# Fitting a minibinder to a bacterial DUF559 protein

How can one helix satisfy a surface that is both greasy and polar? Our site, on a bacterial DUF559 domain-containing protein, mixes exposed leucine and tyrosine side chains with charged residues and accessible backbone. A binder has to cover the former while compensating the latter for any water it displaces. All structures here are predictions, and every effect on binding comes from calculation rather than experiment.

Here is the target: MKSELERRFLQHLYETGRRLPDQAQPLLPDYPARPDFYYEEARACVFCDGPVHDQPEVRAEDDRVRGDLRDLGYRMIVIRYDQDLEEQTQKYADVFG

And here is our starting minibinder, 94 residues long: KKKKKKKKKTKKGKKKKRRKKWIKYLKYLVAQIEALIFAEGDESEEEFRKEAIEEGEPLIKKSDVKFTDEEKKSFIKELIKMMMKRFREYKKRR

This is the structural model for those sequences.
């Protein structure tokens, strides 16, 4: 399920001619987190959130981690399973092209 | 104001466009395979190479980039080279 959203996201980027990420699943050098994708130029972390991320405990941990990453100067992009991929990617056209 | 001339595709321009598509598809495959394989993090080098080939072959078949047999061989070699480089960098950092 998580792997499927990541696959669909990458496929969507490729098929629509948008910018592909520089890395997938990188271990960040300055924080113990592993975003699903990373764009180096924009310093943007992409998280693909499946339904499990709607659980309150998971959402609270997400808020904490992503807040910490934001404080370190990373941009946070969340791609949700329940929203249209084109709408979500168009929203961040400055990163995805 | 500069007039933008309509440029005919030349042999050089056609090869540049084809290489651009080739590099883009290579980057796409690397990202797809990294999302699947690096998430686990404990694989041997031999096991990782095998998985990278297994994941790459169907995607190459589905490509809108039409490969000759020689191009396919060269592309697979380049893909595995990139994946193994990233795998070794990952192991070195961890």
């Amino acid at each position: 399920m998580k792997s499927e959203l990541e696959r669909r996201f990458l496929q969507h980027l490729y098929e629509t001619g948008r910018r592909l990420p520089d890395q997938a699943q990188p271990l960040l050098p300055d924080y113990p987190a592993r975003p699903d994708f990373y764009y180096e130029e924009a310093r943007a972390c992409v998280f693909c959130d499946g339904p499990v991320h709607d659980q309150p405990e998971v959402r609270a941990e997400d808020d904490r981690v992503r807040g910490d990453l934001r404080d370190l100067g990373y941009r946070m992009i969340v791609i949700r399973y329940d929203q249209d991929l084109e709408e979500q990617t168009q929203k961040y056209a400055d990163v995805f092209g | 104001k500069k007039k933008k001339k309509k440029k005919k595709k030349t042999k050089k321009g056609k090869k540049k466009k084809r290489r651009k598509k080739w590099i883009k598809y290579l980057k796409y495959l690397v990202a797809q395979i990294e999302a699947l394989i690096f998430a686990e993090g404990d694989e041997s080098e031999e096991e990782f190479r095998k998985e990278a080939i297994e994941e790459g072959e169907p995607l190459i078949k589905k490509s809108d980039v039409k490969f000759t047999d020689e191009e396919k061989k060269s592309f697979i070699k380049e893909l595995i080279k990139m994946m193994m480089k990233r795998f070794r960098e990952y192991k070195k950092r961890r």

The binder makes contact mainly through its first helix. Each variant mutates the best binder so far, which we call the parent sequence.

## 1. Q32N and R94Y

Gln32, in the binder's first helix, lies against target Arg7 and Leu10 and hydrogen-bonds to the Arg7 backbone. Arg94, at the binder's tail, grazes target Leu27.

The predicted effect is strongly negative, and no reliable binding pose emerges. Asparagine may be too short to reach that backbone, though either mutation could be responsible.

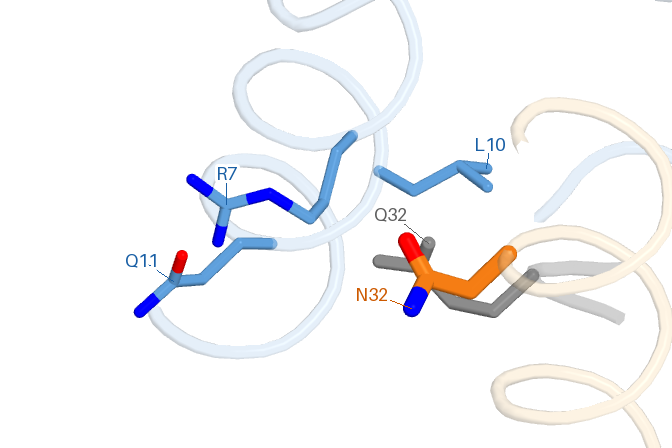
Q32N beside target Arg7, Leu10 and Gln11, with the old side chain gray, the new one orange and the target's residues blue. These views use one predicted model apiece and draw its polar contacts as dashes; the text follows the consensus of the predictions, so the two can differ.

## 2. Y28F and A35G

On the same helix, Tyr28 nestles among target Leu10, Gln11, Tyr14 and Leu20, while Ala35 brushes target Glu6, Ala24 and Gln25.

The modelled interaction gets much weaker, leaving the binder's placement uncertain. Phenylalanine lacks the hydroxyl, and glycine tends to loosen helices; either could matter.

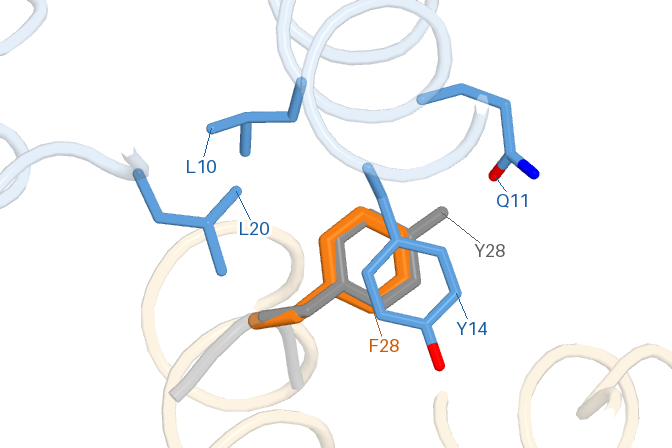
Y28F among target Leu10, Gln11, Tyr14 and Leu20.

## 3. F38Y

Further along, Phe38 uses its backbone to hydrogen-bond with target Arg34.

Adding a hydroxyl to its ring is predicted to weaken binding. We get no dependable pose, and the old backbone contact does not explain the loss.

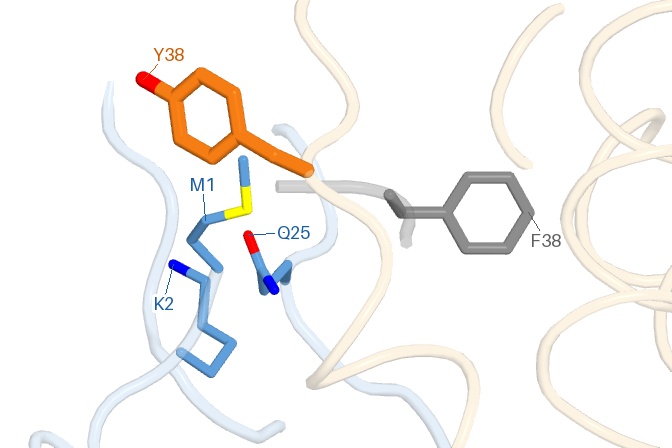
F38Y with target Met1, Lys2 and Gln25.

## 4. K24S and K27F

Both of these first-helix lysines rest on target Leu20. Lys24 also meets target Tyr14, and Lys27 forms a salt bridge with target Asp22.

This pair is predicted to impair binding severely, with no clear docking arrangement. Serine has little reach and phenylalanine cannot pair with a carboxylate, so both are plausible causes.

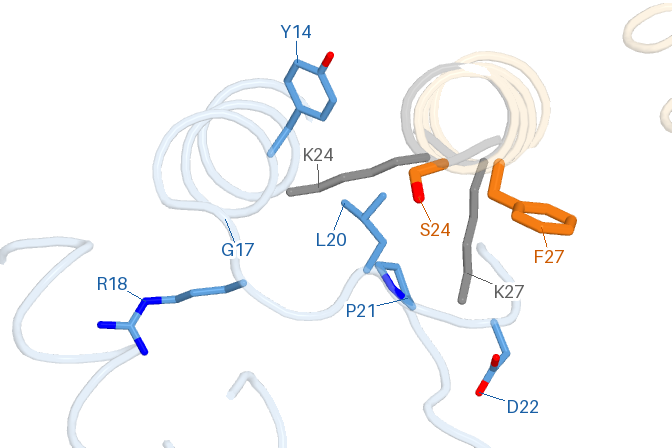
K24S and K27F, overlaid on the parent's pose, with target Tyr14, Gly17, Arg18, Leu20, Pro21 and Asp22.

## 5. Q32E and R86F

We return to Gln32 and its bond to the backbone of target Arg7. Arg86, in the binder's third helix, only skims target Asp22.

The modelled interaction becomes far weaker, and the pose is unresolved. Glutamate has glutamine's length but cannot donate a hydrogen bond to a carbonyl, which may account for part of the loss.

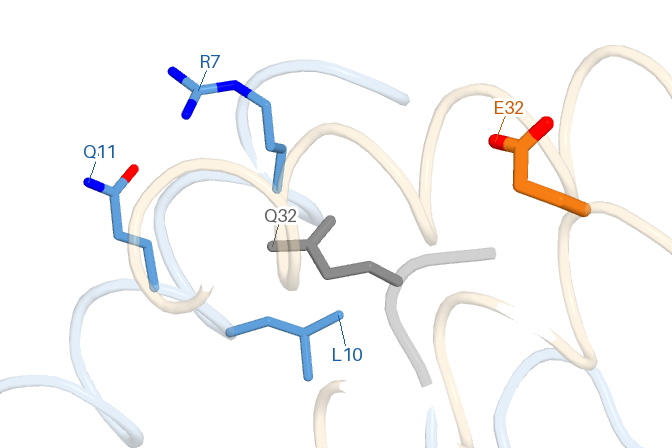
Q32E, overlaid on the parent's pose, near target Arg7, Leu10 and Gln11.

## 6. K27P and A31P

Binder Lys27 contacts target Leu20 and Asp22. One turn along, Ala31 sits against target Leu10.

The predicted effect is sharply negative, with no trustworthy pose. Proline lacks the backbone NH that a helix needs, so these mutations probably distort the main binding helix, besides removing the salt bridge.

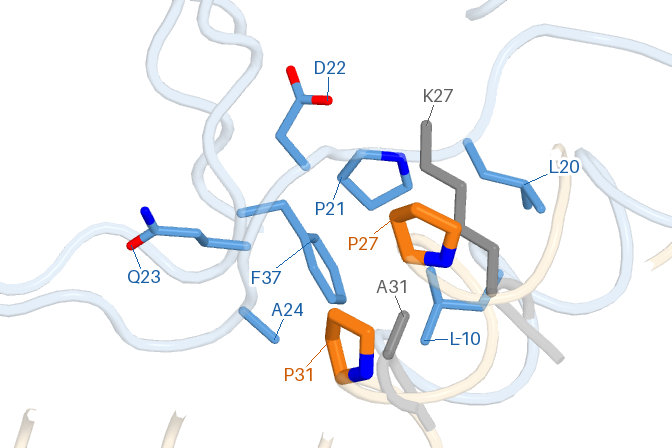
K27P and A31P, overlaid on the parent's pose, with target residues including Leu10, Leu20, Pro21 and Asp22.

## 7. K24R

Binder Lys24 lies across target Tyr14 and Leu20. Arginine keeps its positive charge but ends in a broad, flat guanidinium group.

The mutation is predicted to strengthen binding, and it enters the parent sequence. Arg24 retains the old contacts, reaches target Gly17, and hydrogen-bonds to the backbone of target Leu13, Tyr14 and Arg18. A target helix gives way to a loop here, and such places often expose carbonyls. Arginine's spread of donors likely satisfies them better than lysine's amine can.

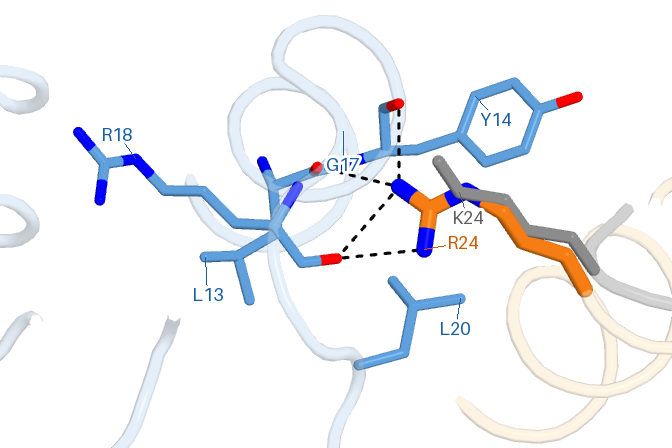
K24R with target Leu13, Tyr14, Gly17, Arg18 and Leu20.

## 8. E34W and R94E

Glu34, in the first helix, touches target Ala24 and hydrogen-bonds to its backbone. Binder Arg94 now leans on target Leu27.

The modelled interaction gets much weaker, and the binder cannot be placed reliably. Tryptophan cannot accept a hydrogen bond as glutamate does, although reversing the tail's charge may also contribute.

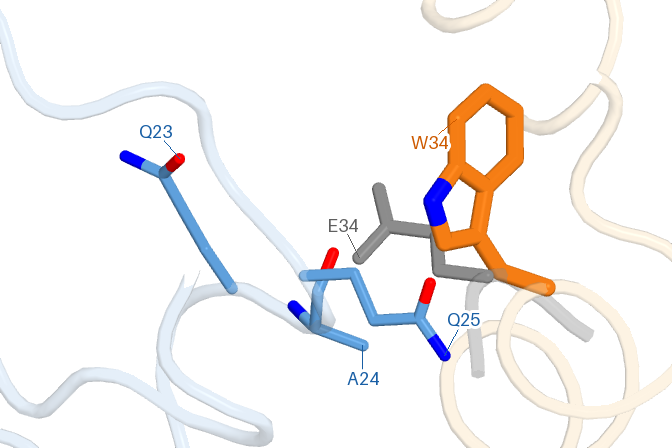
E34W beside target Gln23, Ala24 and Gln25.

## 9. E34Y

Now Glu34, the partner of target Ala24, changes alone.

The predicted effect is negative. Tyr34 only grazes target Ala24 and Gln25, and the backbone bond disappears. A new contact between binder Leu36 and target Arg7 does not make up the difference. Position 34 seems to need a well-placed polar group more than a ring.

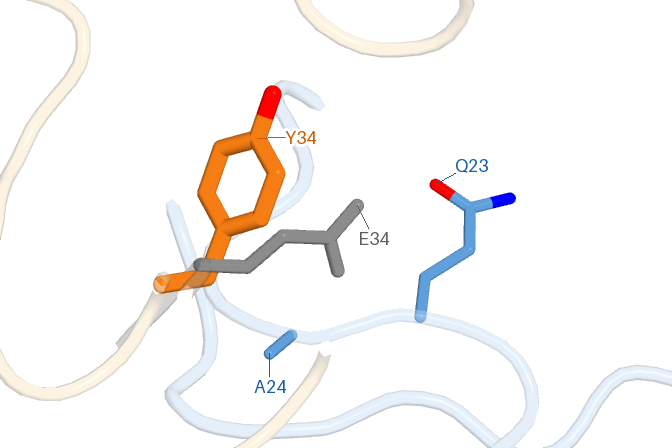
E34Y beside target Gln23 and Ala24.

## 10. Y25R and E34D

Tyr25, in the first helix, rests against target Tyr14, while binder Glu34 holds the backbone of target Ala24.

Together these mutations are predicted to weaken binding greatly, and no convincing pose appears. Aspartate keeps the charge but may fall short of the backbone; arginine at position 25 could carry its own cost.

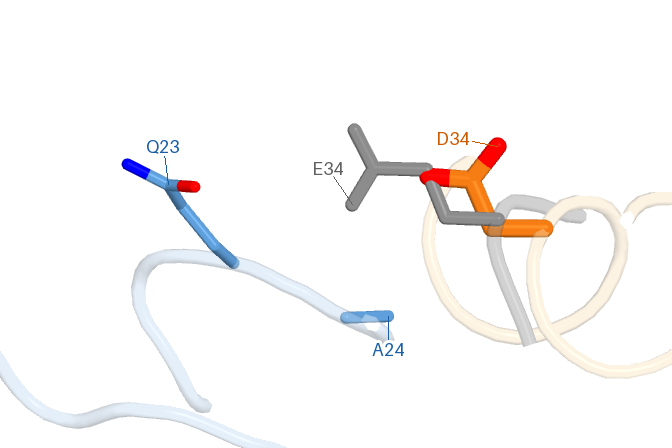
E34D near target Gln23 and Ala24.

## 11. Y28W and R86N

Binder Tyr28 occupies the patch formed by target Leu10, Gln11, Tyr14 and Leu20. In this parent sequence, Arg86 bonds to the backbone of target Asp22 and touches neighbouring Gln23.

The modelled interaction gets weaker. Trp28 gains a hydrogen bond to the backbone of target Leu10 but leaves Gln11, and Asn86 bonds to target Gln23 in place of Asp22. Meanwhile, binder Gln32 loses its hold on target Arg7, perhaps because the larger ring shifts the helix.

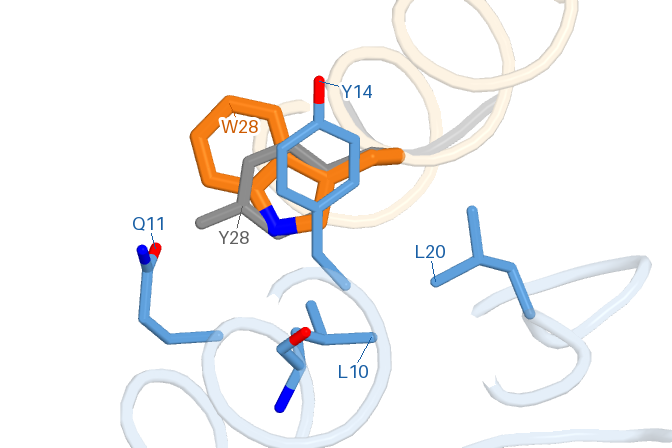
Y28W among target Leu10, Gln11, Tyr14 and Leu20.

## 12. A31R and R94M

Binder Ala31 touches target Leu10, and binder Arg94 touches target Leu27.

Predicted binding is essentially unchanged, so we keep the parent sequence. Arg31 extends to target Pro21, Asp22 and Gln23, bonding to the backbone of Pro21 and Asp22, while Met94 scarcely reaches target Leu27. Position 31 apparently has room, but the cost of ordering a flexible arginine, or the looser tail, may cancel any gain.

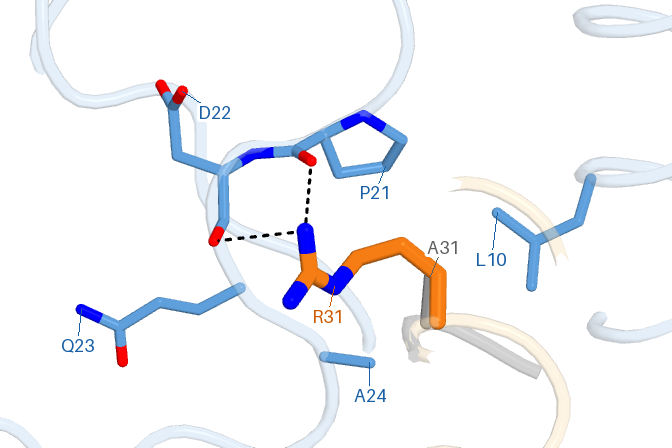
A31R with target Leu10, Pro21, Asp22, Gln23 and Ala24.

## 13. A35Y and R86L

Binder Ala35 lightly contacts target Glu6, Ala24, Gln25 and Phe37. Binder Arg86 engages target Gln23 and the Asp22 backbone.

This variant is predicted to impair binding substantially. Yet Tyr35 presses against its neighbours, reaches target Ser3 and Asp36, and hydrogen-bonds to target Glu6 and Gln25. On the third helix, Leu86 has no lasting contact and Tyr90 leaves target Leu27. The new ring may wedge the partners apart, or losing Arg86 may outweigh what it adds.

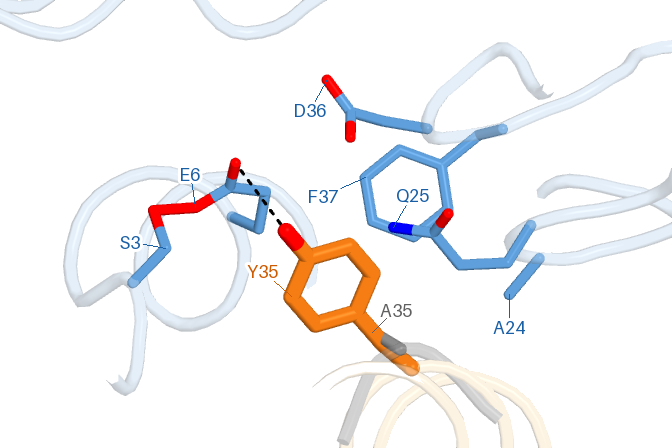
A35Y with target Ser3, Glu6, Ala24, Gln25, Asp36 and Phe37.

## 14. R24M and Y28V

Binder Arg24 bonds to the backbone of target Leu13, Tyr14 and Arg18, and binder Tyr28 covers the adjacent hydrophobic patch.

The predicted effect is large and negative, leaving no credible pose. Methionine has no side-chain donors and valine covers less surface than tyrosine, so both contacts probably suffer.

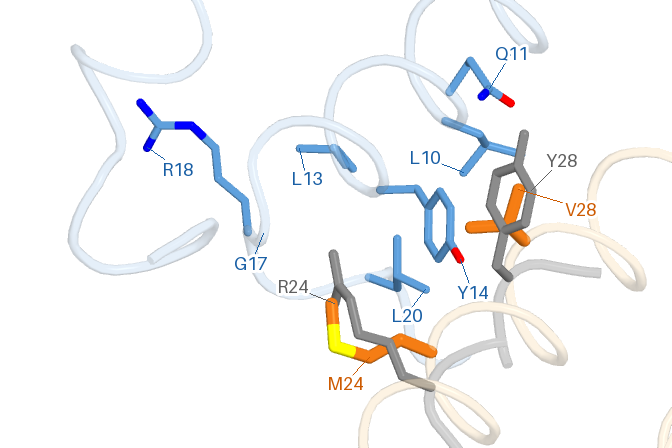
R24M and Y28V with target Leu10, Gln11, Leu13, Tyr14, Gly17, Arg18 and Leu20.

## 15. Y25M and A35S

Binder Tyr25 lies on target Tyr14, while binder Ala35 sits loosely near target Glu6, Ala24, Gln25 and Phe37.

The modelled interaction gets stronger, and both mutations are carried forward. Met25 only brushes target Tyr14, but Ser35 settles against target Phe37. Binder Ala39 and Arg93 pick up target Gln25 and Leu27, respectively. Serine may fill a small space without crowding it, though we cannot separate its contribution from methionine's.

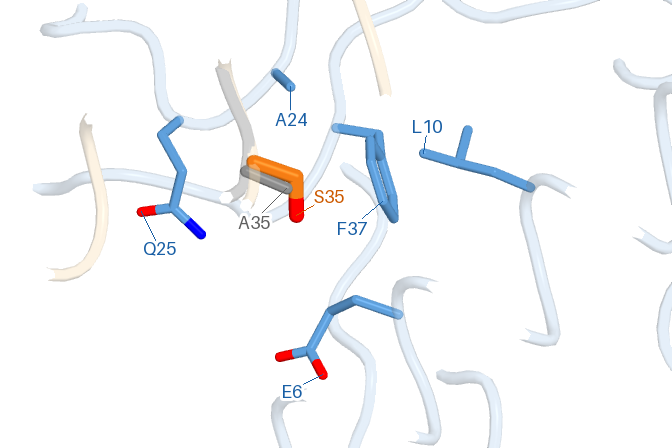
A35S with target Glu6, Leu10, Ala24, Gln25 and Phe37.

## 16. A31V and E34Q

Binder Ala31 meets target Leu10, and binder Glu34 bonds to the backbone of target Ala24.

The predicted effect is positive, giving us a new parent sequence. Val31 spans target Leu10, Pro21 and Phe37. Gln34 keeps the backbone bond and adds one to target Gln23. The backbone of binder Ser35 bonds to target Gln25, although binder Phe38, Ala39 and Arg93 lose contacts. Extra hydrophobic surface could help, as could an amide that both donates and accepts.

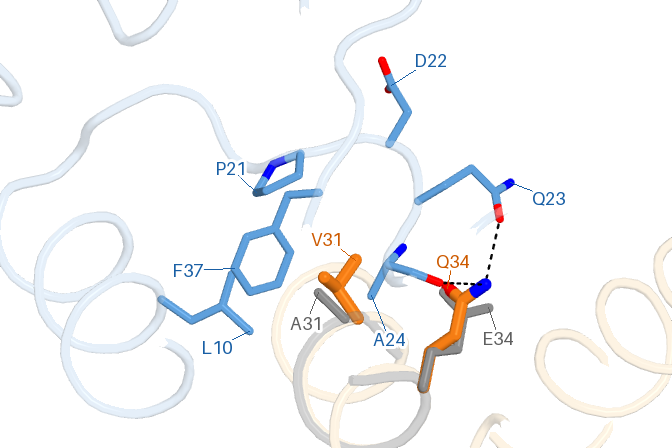
A31V and E34Q with target Leu10, Pro21, Asp22, Gln23, Ala24 and Phe37.

## 17. I37L and R86W

Ile37, in the first helix, has no persistent target partner. Binder Arg86 still bonds to the backbone of target Asp22.

The pair is predicted to weaken binding. Leu37 and Trp86 merely skim target Gln25 and Gln23, respectively. Binder Phe38 regains target Gln25, but binder Gln34 loses its bond to target Gln23. Giving up hydrogen bonds along this strand is the likely cost.

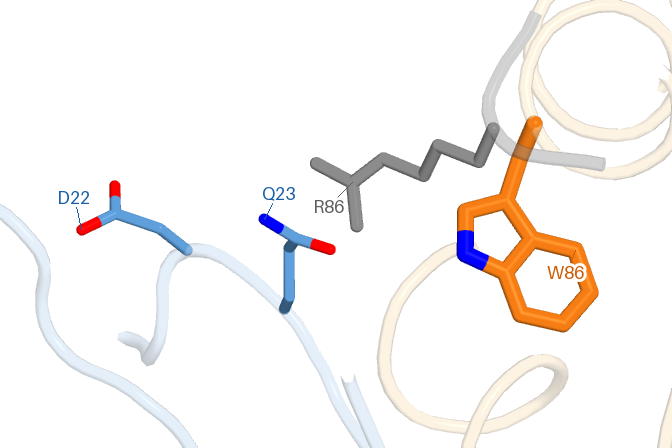
R86W beside target Asp22 and Gln23.

## 18. E43V and F75L

Glu43 lies in a binder loop and Phe75 in the third helix. Neither consistently touches the target.

This variant is predicted to improve binding and becomes the parent sequence. The new residues make no lasting contact either. Elsewhere, binder Met25 and Phe38 settle onto target Tyr14 and Gln25, while Val31 leaves target Phe37 and Ser35 loses its bond to target Gln25. These exchanges do not clearly explain the gain; a subtle adjustment of the binder's fold is possible.

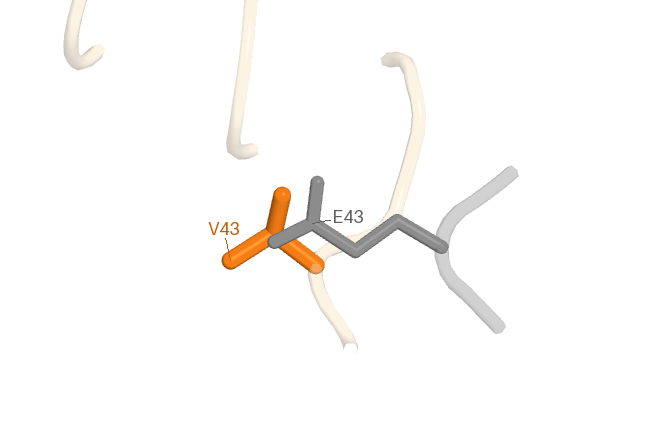
E43V, with no target residue near enough to draw.

## 19. Y28A

This mutation alone removes the binder ring that sits among target Leu10, Gln11, Tyr14 and Leu20.

The modelled interaction gets far weaker. Ala28 reaches only target Tyr14, and binder Gln32 loses its bond to the backbone of target Arg7, though Val31 regains target Phe37. Tyrosine likely both buries hydrophobic surface and positions the helix for its neighbours.

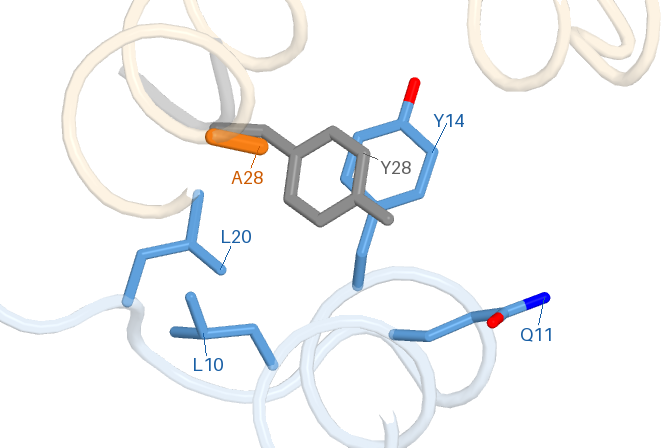
Y28A among target Leu10, Gln11, Tyr14 and Leu20.

## What this target wants from a binder

The best design is variant 18, which carries K24R, Y25M, A31V, E34Q, A35S, E43V and F75L. Its predicted binding is much stronger than the starting design's, and its interface is modelled with confidence.

Here is its sequence: KKKKKKKKKTKKGKKKKRRKKWIRMLKYLVVQIQSLIFAEGDVSEEEFRKEAIEEGEPLIKKSDVKFTDEEKKSLIKELIKMMMKRFREYKKRR

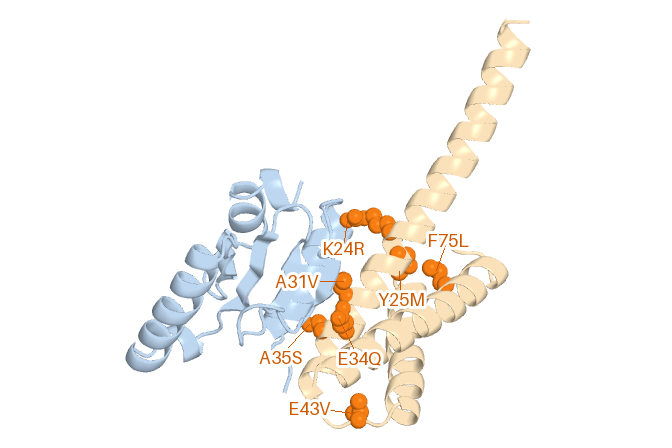
The whole final complex, with the target pale blue, the binder pale orange and side chains that differ from the start as orange spheres.

The predictions favor a helix with a hydrophobic centre, flanked by polar side chains that reach the target's backbone. At the centre, binder Tyr28 covers target Leu10, Tyr14 and Leu20, supported by binder Met25 and Val31. Around them, Arg24 bonds to the end of the target helix, Gln32 to target Arg7, and Gln34 to target Gln23 and Ala24. Lys27 pairs with the charge of target Asp22, and a small serine at 35 fits against target Phe37. From the third helix, Arg86 holds the backbone of target Asp22, while Tyr90 and Arg93 cover target Leu27.

Single mutations give the clearest support to arginine over lysine at 24, tyrosine over alanine at 28, and avoiding tyrosine at 34 and 38. The rest comes from paired mutations and is less certain. There, the predictions disfavor proline or glycine in the binding helix, shorter side chains at 32 and 34, an acid at 32, a bulky ring at 35, and replacing Lys27 or Arg86. Above all, they favor preserving the central tyrosine and the hydrogen bonds to the target's backbone over adding contacts with larger rings.